# Reading a nanobody interface with a YCII-related protein

The starting design is a 119-residue nanobody that sits against a YCII-related domain-containing protein from Rhodobacterales.

Target sequence: MTQFLVIYKAAASAAPEAPEDQQAAMAAWGAWMEKVGTHLADPGNPIGKSWTVTASGAAPGGNALPIMGYTILEADSIEAACQLVEGNPMLSDPLAEIEVAPIVPIEM

Starting binder: EVQLVESGGGLVQPGRSLTLSCAASGFNITNGYFGWYRQAPGKQRELVAAIAVYSTTYADSVKGRFTISRDNAKNSIYLQMNSLRPEDTALYYCAREVFGFRGGVKKYWGQGTQVTVSS

The predicted pose of the binder on its target:
Amino acid sequence: MTQFLVIYKAAASAAPEAPEDQQAAMAAWGAWMEKVGTHLADPGNPIGKSWTVTASGAAPGGNALPIMGYTILEADSIEAACQLVEGNPMLSDPLAEIEVAPIVPIEM
Amino acid sequence: EVQLVESGGGLVQPGRSLTLSCAASGFNITNGYFGWYRQAPGKQRELVAAIAVYSTTYADSVKGRFTISRDNAKNSIYLQMNSLRPEDTALYYCAREVFGFRGGVKKYWGQGTQVTVSS
């Protein structure tokens, strides 16, 4: 199986959580992770606000659609990896995007 | 822009049925998470029914009487309310739920539609 980096992108204005809302979100994410099963190599972490570094220096702000988090999936193909992403809770946001890319290991 | 508009409320006698509609505009509901909530006078807003991509959930007080559904072609969410009781009297809201990464949810509310069940 190949590992795939899955990058979750959405507007940075995601709302603060109330306790009952946190429970709903945990349930939705738990259901997706259960569906994915052993294909979930790393459930990942939330990502903080990014900076961009160029030859001219560094400034706060990344892409127009900020990175919110990542996961790592295992699948036999990019098509299979994208199928695993179907129904992911981030897609509840119609402006969100999920980028899926194969991780290409470097030989040691 | 992005809107949810509820309709279908009214005054009905106990035991009758109503269908509430929630028309979405400005976005596609296909992968959305939605809920119907209600608020009776002097009470807190409570979840009535929720619909996800793969599942539905109901409050115990409405199980077997109410059915939430979606029609992706009409970009709408429905609540079929059967065997209505006076205690179902409330202002009913449709909500869109937007989840953050592994936590958090933001709710976007419609204006509400009144349901009154009395003789």
């Amino acid at each position: 199986m190949t590992q795939f980096l899955v990058i979750y992108k959405a507007a940075a204005s995601a709302a603060p959580e109330a306790p009952e809302d946190q429970q709903a979100a945990m349930a939705a994410w738990g259901a997706w992770m259960e569906k994915v099963g052993t294909h979930l190599a790393d459930p990942g972490n939330p990502i903080g606000k990014s900076w961009t570094v160029t030859a001219s220096g560094a400034a706060p702000g990344g892409n127009a659609l900020p990175i919110m988090g990542y996961t790592i999936l295992e699948a036999d193909s990019i098509e299979a990896a994208c199928q695993l992403v179907e129904g992911n809770p981030m897609l509840s946001d119609p402006l969100a995007e999920i980028e899926v890319a194969p991780i290409v290991p470097i030989e040691m | 822009e992005v809107q949810l508009v509820e309709s279908g409320g009214g005054l009905v006698q106990p035991g009758r049925s109503l269908t509430l509609s929630c028309a979405a505009s400005g976005f596609n509901i296909t992968n959305g998470y939605f809920g119907w909530y209600r608020q009776a006078p002097g009470k807190q807003r409570e979840l009535v029914a929720a619909i996800a991509v793969y599942s539905t959930t109901y409050a115990d007080s409405v199980k077997g009487r109410f059915t939430i559904s979606r029609d992706n072609a009409k970009n709408s969410i429905y609540l079929q309310m059967n065997s209505l009781r006076p205690e179902d009297t409330a202002l009913y809201y449709c909500a869109r739920e937007v989840f953050g990464f592994r936590g958090g949810v933001k709710k976007y509310w419609g204006q509400g539609t009144q349901v009154t069940v009395s003789s």

Numbering is sequential along each chain, not an antibody scheme. The binder's CDR3 loop makes most contacts: F99 lies against target helices, F101 reaches target strands, and K107 forms a salt bridge with target D21. Binder Y33 in CDR1 and Y54 in CDR2 meet the target around G87 to S92.

Structures and outcomes alike are computed rather than measured, with each effect reflecting a model's assessment of the interface. Every step replaces binder residues in the best design so far.

## Step 1: F99->R

Problem: Binder F99 rests on target A24, A25, A28 and P89, and its backbone hydrogen-bonds to S92. Is F99->R an improvement over the starting design?

Solution: No, predicted binding worsens. The model cannot place the variant confidently. A charged side chain probably suits this nonpolar patch poorly.

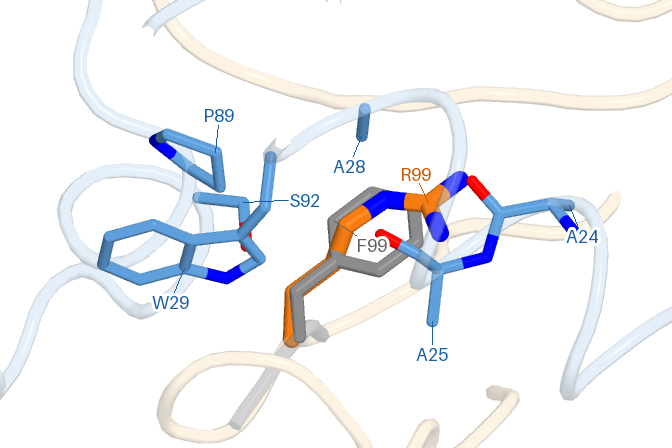
F99->R beside target A24, A25, A28 and P89, with the old side chain gray, the new one orange and target residues blue. Here and below, any dashes link polar atoms that lie close in one sampled model; some don't hold up in repeat predictions, and the text doesn't count them.

## Step 2: N31->H and G104->Y

Problem: Binder N31 in CDR1 touches target L91, and the backbone of G104 in CDR3 hydrogen-bonds to target E17. Do N31->H and G104->Y make a stronger binder?

Solution: No, it is predicted to bind about as well. H31 grazes target L91 and S92, while Y104 meets target D21. Other contacts disappear, including binder V105 against D21, so gains and losses may cancel.

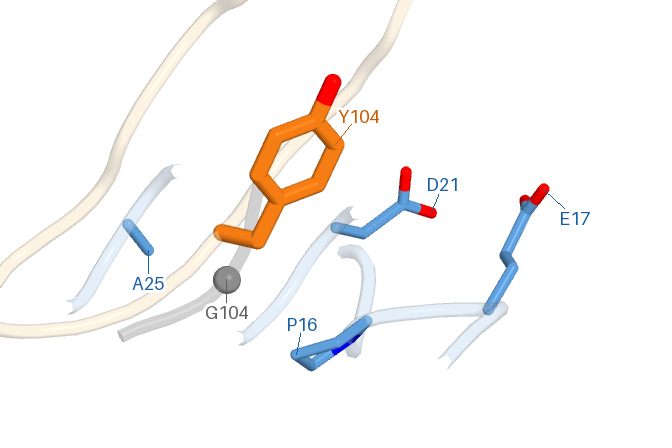
G104->Y beside target P16, E17, D21 and A25.

## Step 3: N31->F and G104->I

Problem: Binder N31 and G104 still contact target L91 and E17, respectively. Would N31->F with G104->I be preferred for engaging the target?

Solution: No, the starting design is expected to bind better. No reliable pose emerges to explain why, and neither replacement can be blamed alone.

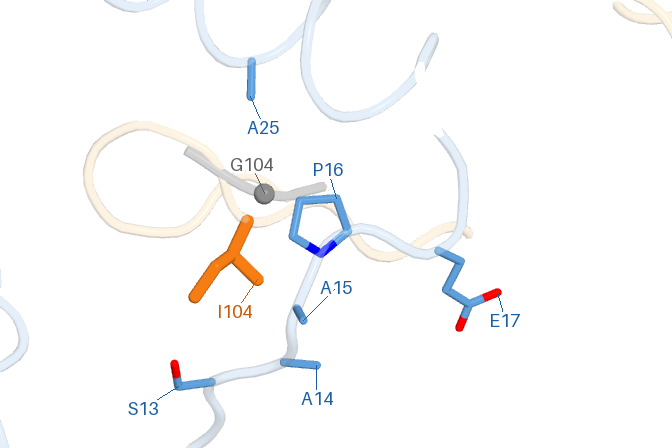
G104->I beside target S13 through E17 and A25.

## Step 4: E97->L and V98->L

Problem: In CDR3, E97 only brushes target S92, and V98 lies against target D93. How do E97->L and V98->L affect recognition?

Solution: Predicted recognition improves, and both are carried forward. L97 remains peripheral, while L98 spans target D93 and P94. Binder framework residues join in: Y37 hydrogen-bonds to target D21, and L47 meets target E20. Binder Y54 also gains target A31. Removing a negative charge near an acidic surface or adding packing could help, but this step cannot separate them.

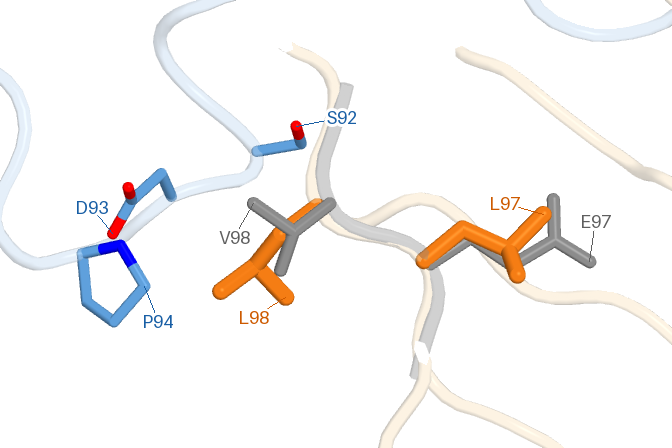
E97->L and V98->L beside target S92, D93 and P94.

## Step 5: F99->I

Problem: Binder F99 covers target A24, A25, A28 and P89. Is F99->I an improvement or a regression?

Solution: A predicted improvement, and it is kept. I99 retains target A25, P89 and the backbone bond to S92. Binder Y33 gains target A28, while binder S55 and T57 lose contacts. Given the arginine result, this site seems to favor a compact nonpolar side chain.

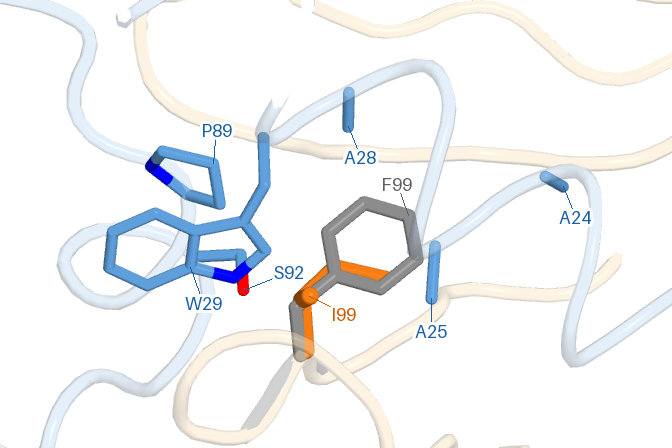
F99->I beside target A25, A28, P89 and S92.

## Step 6: F101->R

Problem: Binder F101 nestles among target Y8, W29, N45, P46, M68, G69 and Y70. Does F101->R improve on the best design so far?

Solution: No, it is modelled as on par. R101 keeps target Y8, W29, P46 and M68 and hydrogen-bonds to the P43 and G44 backbones, while binder R102 loses target W29, M33 and P43. The new bonds may offset lost packing.

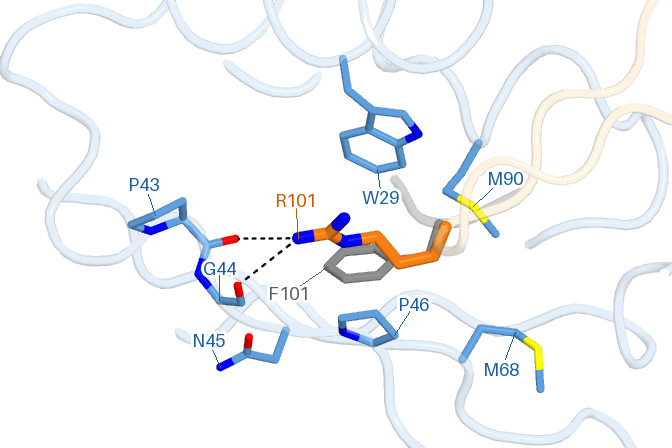
F101->R beside target W29, P43, G44, P46 and M68.

## Step 7: L98->S

Problem: Binder L98 lies across target D93 and P94. Is the L98->S variant a stronger binder?

Solution: No, computed binding is similar. S98 keeps only D93, and binder Y33 shifts its contacts toward target A24 and A25. Leucine's bulk appears dispensable here.

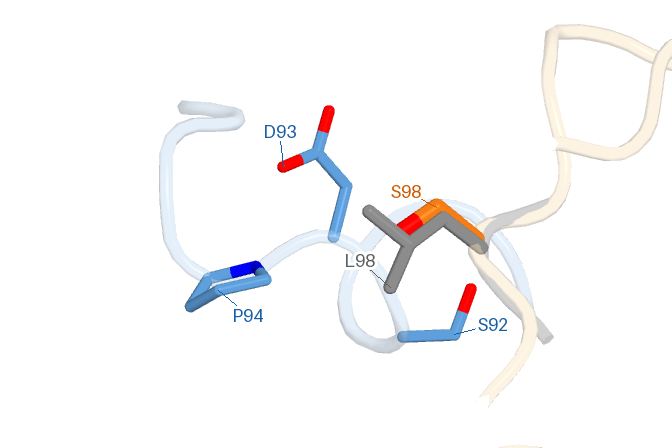
L98->S beside target S92, D93 and P94.

## Step 8: A52->L and F101->I

Problem: Binder A52 in CDR2 skims target A28, while F101 fills the pocket lined by target Y8, W29 and M68. Would A52->L with F101->I be preferred?

Solution: No, the best design so far is predicted to bind far better. The pose shifts: L52 meets target M33 and E34, and I101 lies against target P16, Q22 and A25. Crowding at position 52 or poorer pocket filling could be responsible.

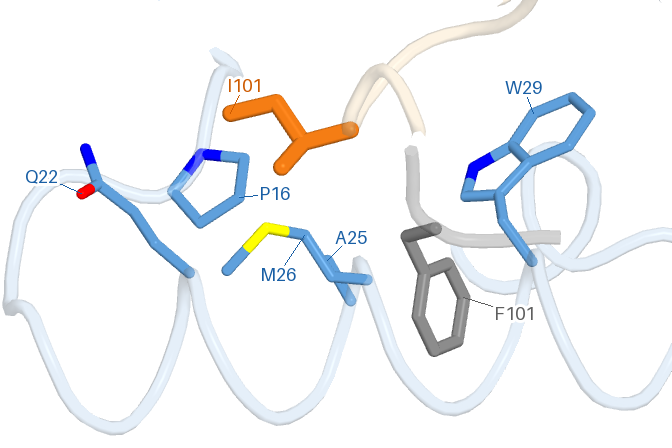
F101->I beside target P16, Q22, A25 and W29, with the old binder laid onto the new pose.

## Step 9: Y54->R and S55->F

Problem: In CDR2, Y54 contacts target W32, K35 and G87 and hydrogen-bonds to the E86 backbone. Binder S55 hardly reaches target A27 and A31. What do Y54->R and S55->F do to recognition?

Solution: Modelled recognition suffers greatly. F55 settles on target A27, A28 and A31, but R54 finds no lasting partner, and binder V53 loses target G87. Losing the tyrosine's packing is a plausible cause, though neither replacement is tested alone.

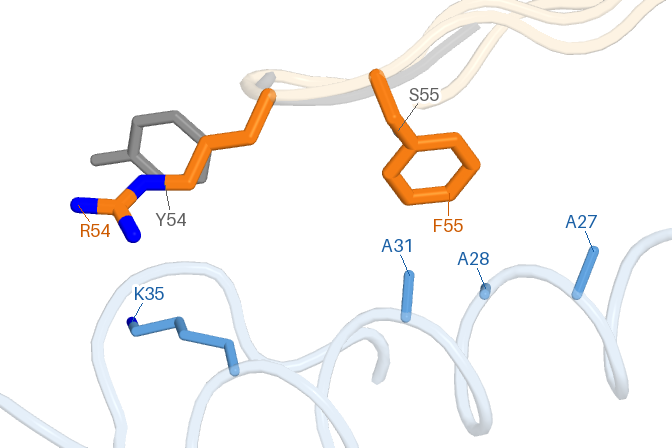
Y54->R and S55->F beside target A27, A28, A31 and K35, with the old binder laid onto the new pose.

## Step 10: Y33->R

Problem: Binder Y33 in CDR1 touches target A28, P89 and S92 and hydrogen-bonds to the G87 backbone. Is Y33->R an improvement or a regression?

Solution: A large predicted regression. The variant's placement is uncertain. A long, charged side chain may be hard to accommodate against this largely nonpolar surface.

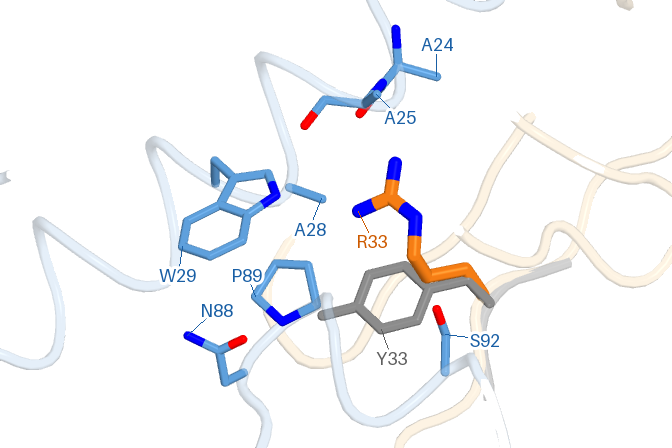
Y33->R beside target A28, P89 and S92, with the variant laid onto the earlier design's pose.

## Step 11: G104->K

Problem: Binder G104 now sits at the fringe of target A14, A15, P16 and A25. Is G104->K an improvement?

Solution: No, predicted binding is on par. K104 only grazes target S13, E17 and A25, while binder T57 gains target A24. The lysine probably stays mostly in solvent.

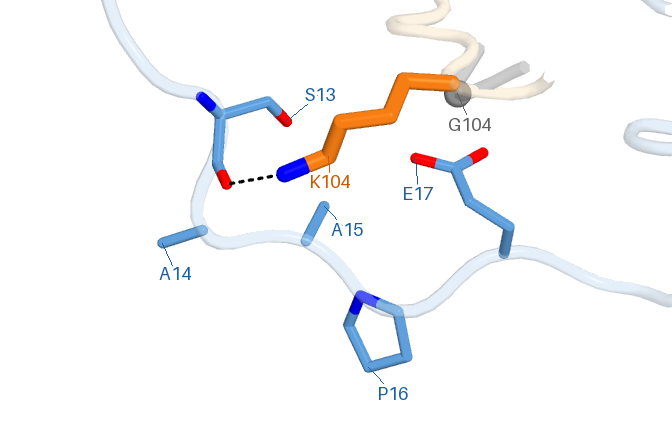
G104->K beside target S13 through E17.

## Step 12: Y33->V

Problem: Binder Y33 still spans target A28, P89 and S92 and bonds to the G87 backbone. Does Y33->V give a stronger binder?

Solution: Yes, it is predicted to be far stronger, and the replacement is kept. V33 rests only on target S92, so the contacts alone do not explain the gain. With both tyrosine and arginine faring worse, a small side chain may let the surfaces fit more comfortably.

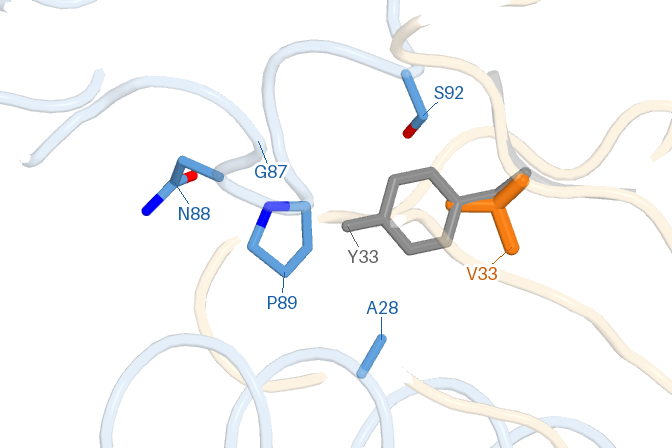
Y33->V beside target A28, G87, P89 and S92.

## Step 13: R102->M

Problem: In CDR3, R102 lies along target W29 and M33 and hydrogen-bonds to the P43 and G44 backbones. Would R102->M be preferred?

Solution: No, neither design is expected to bind better. M102 preserves the packing without the hydrogen bonds, suggesting that those bonds add little net benefit.

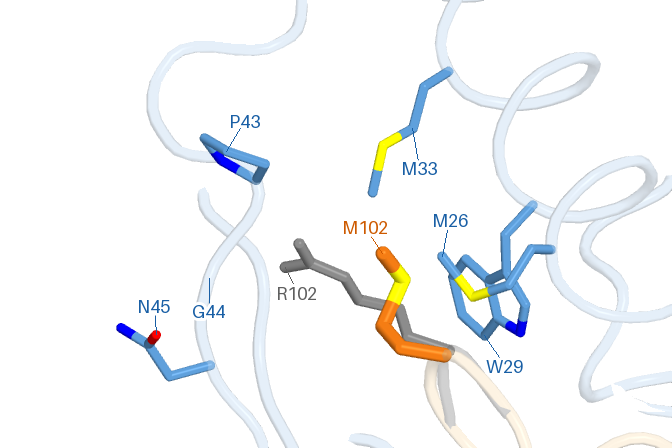
R102->M beside target W29, M33, P43 and G44.

## Step 14: G100->L

Problem: The backbone of G100 in CDR3 hydrogen-bonds to target W29. How does G100->L affect recognition?

Solution: Predicted recognition suffers. L100 touches target S13 but loses that bond, and binder F101 loses target Y70. A side chain here may distort the loop that positions F101.

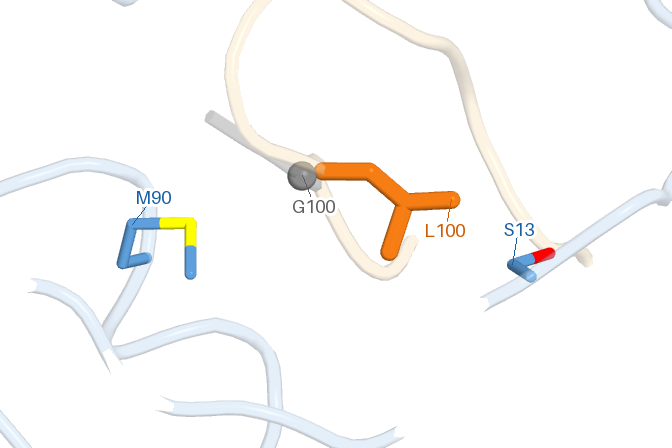
G100->L beside target S13 and M90.

## Step 15: N28->S

Problem: Binder N28 in CDR1 has no consistent target partner. Is N28->S an improvement or a regression?

Solution: Neither, as computed binding is on par. S28 also stays clear of the target, which likely explains the indifference.

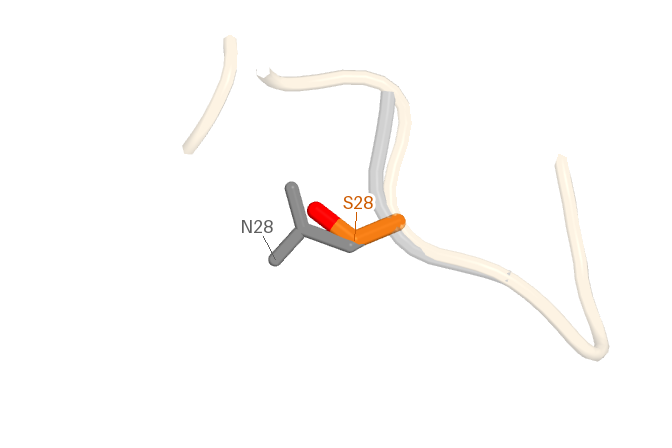
N28->S, with no target residue close enough to be drawn.

## Step 16: G100->R

Problem: Binder G100 holds target W29 through a backbone hydrogen bond. Is G100->R an improvement over the best design so far?

Solution: No, it is a predicted setback. R100 keeps that bond, contacts target A10 and A11, and forms a salt bridge with target D93. However, binder F101 loses target M68 and Y70. As with leucine, disturbing this neighbor seems to outweigh the additions.

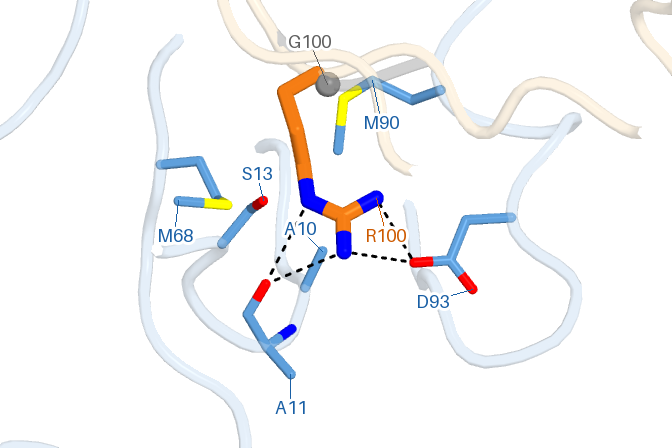
G100->R beside target A10, A11, M68 and D93.

## Step 17: F101->K

Problem: Binder F101 now touches target Y8, W29, N45, P46, M68, G69, Y70 and M90. Is the F101->K variant a stronger binder?

Solution: No, it is predicted to be weaker. K101 hydrogen-bonds to the target P43 backbone but gives up M68, G69, Y70 and M90. Lysine may replace a ring less well than arginine's flat end does, although arginine is tested in an earlier design.

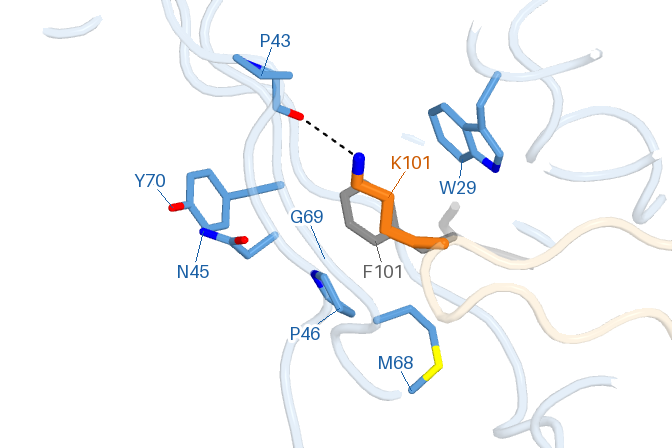
F101->K beside target W29, P43, M68 and Y70.

## Step 18: R102->L

Problem: Binder R102 contacts target W29 and M33 and the P43 and G44 backbones. Would R102->L be preferred for engaging the target?

Solution: No, the prediction favors neither. L102 keeps only W29, the contact shared with arginine and methionine, which may be enough here.

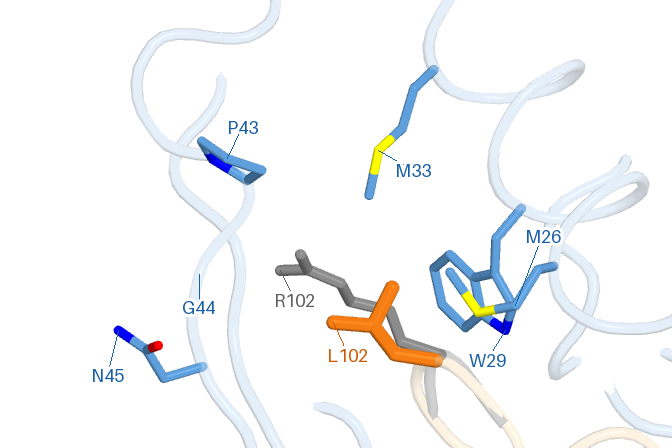
R102->L beside target W29, M33, P43 and G44.

## What this target wants from a binder

The overall best design comes from step 12 and carries Y33->V, E97->L, V98->L and F99->I. It has a confidently modelled interface and is predicted to bind far better than the start.

Final binder: EVQLVESGGGLVQPGRSLTLSCAASGFNITNGVFGWYRQAPGKQRELVAAIAVYSTTYADSVKGRFTISRDNAKNSIYLQMNSLRPEDTALYYCARLLIGFRGGVKKYWGQGTQVTVSS

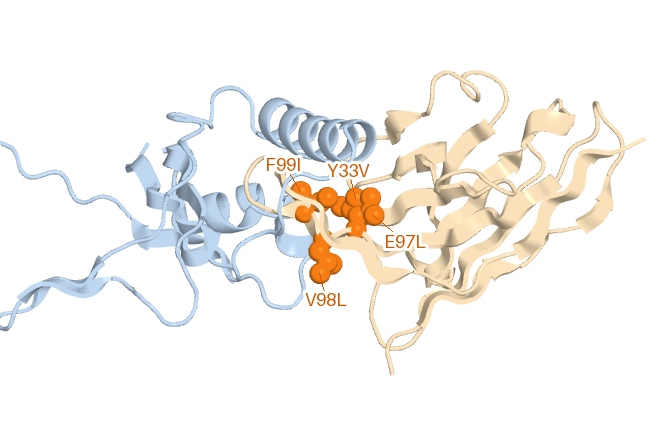
The final complex, with the target pale blue, the binder pale orange and side chains that differ from the start as orange spheres.

The predictions favor an interface built around binder CDR3: compact, nonpolar I99 against target A25 and P89, glycine at 100, and F101 in the pocket by target Y8, W29 and M68, where arginine also performs comparably. They strongly favor small valine at binder position 33. They support keeping Y54 against target W32 and K35, and leucines at 97 and 98, though that evidence comes from paired replacements and serine also serves at 98.

Binder position 102 accepts arginine, methionine or leucine against target W29, while 28 tolerates serine and 104 lysine. Binder Y37 and K107 make polar contacts with target D21, but their importance is untested.

The predictions disfavor arginine at binder positions 33 and 99, bulky side chains at 100 and lysine at 101. They also disfavor the pairs N31->F with G104->I, A52->L with F101->I, and Y54->R with S55->F. Overall, they appear to reward a comfortable fit more than added contacts.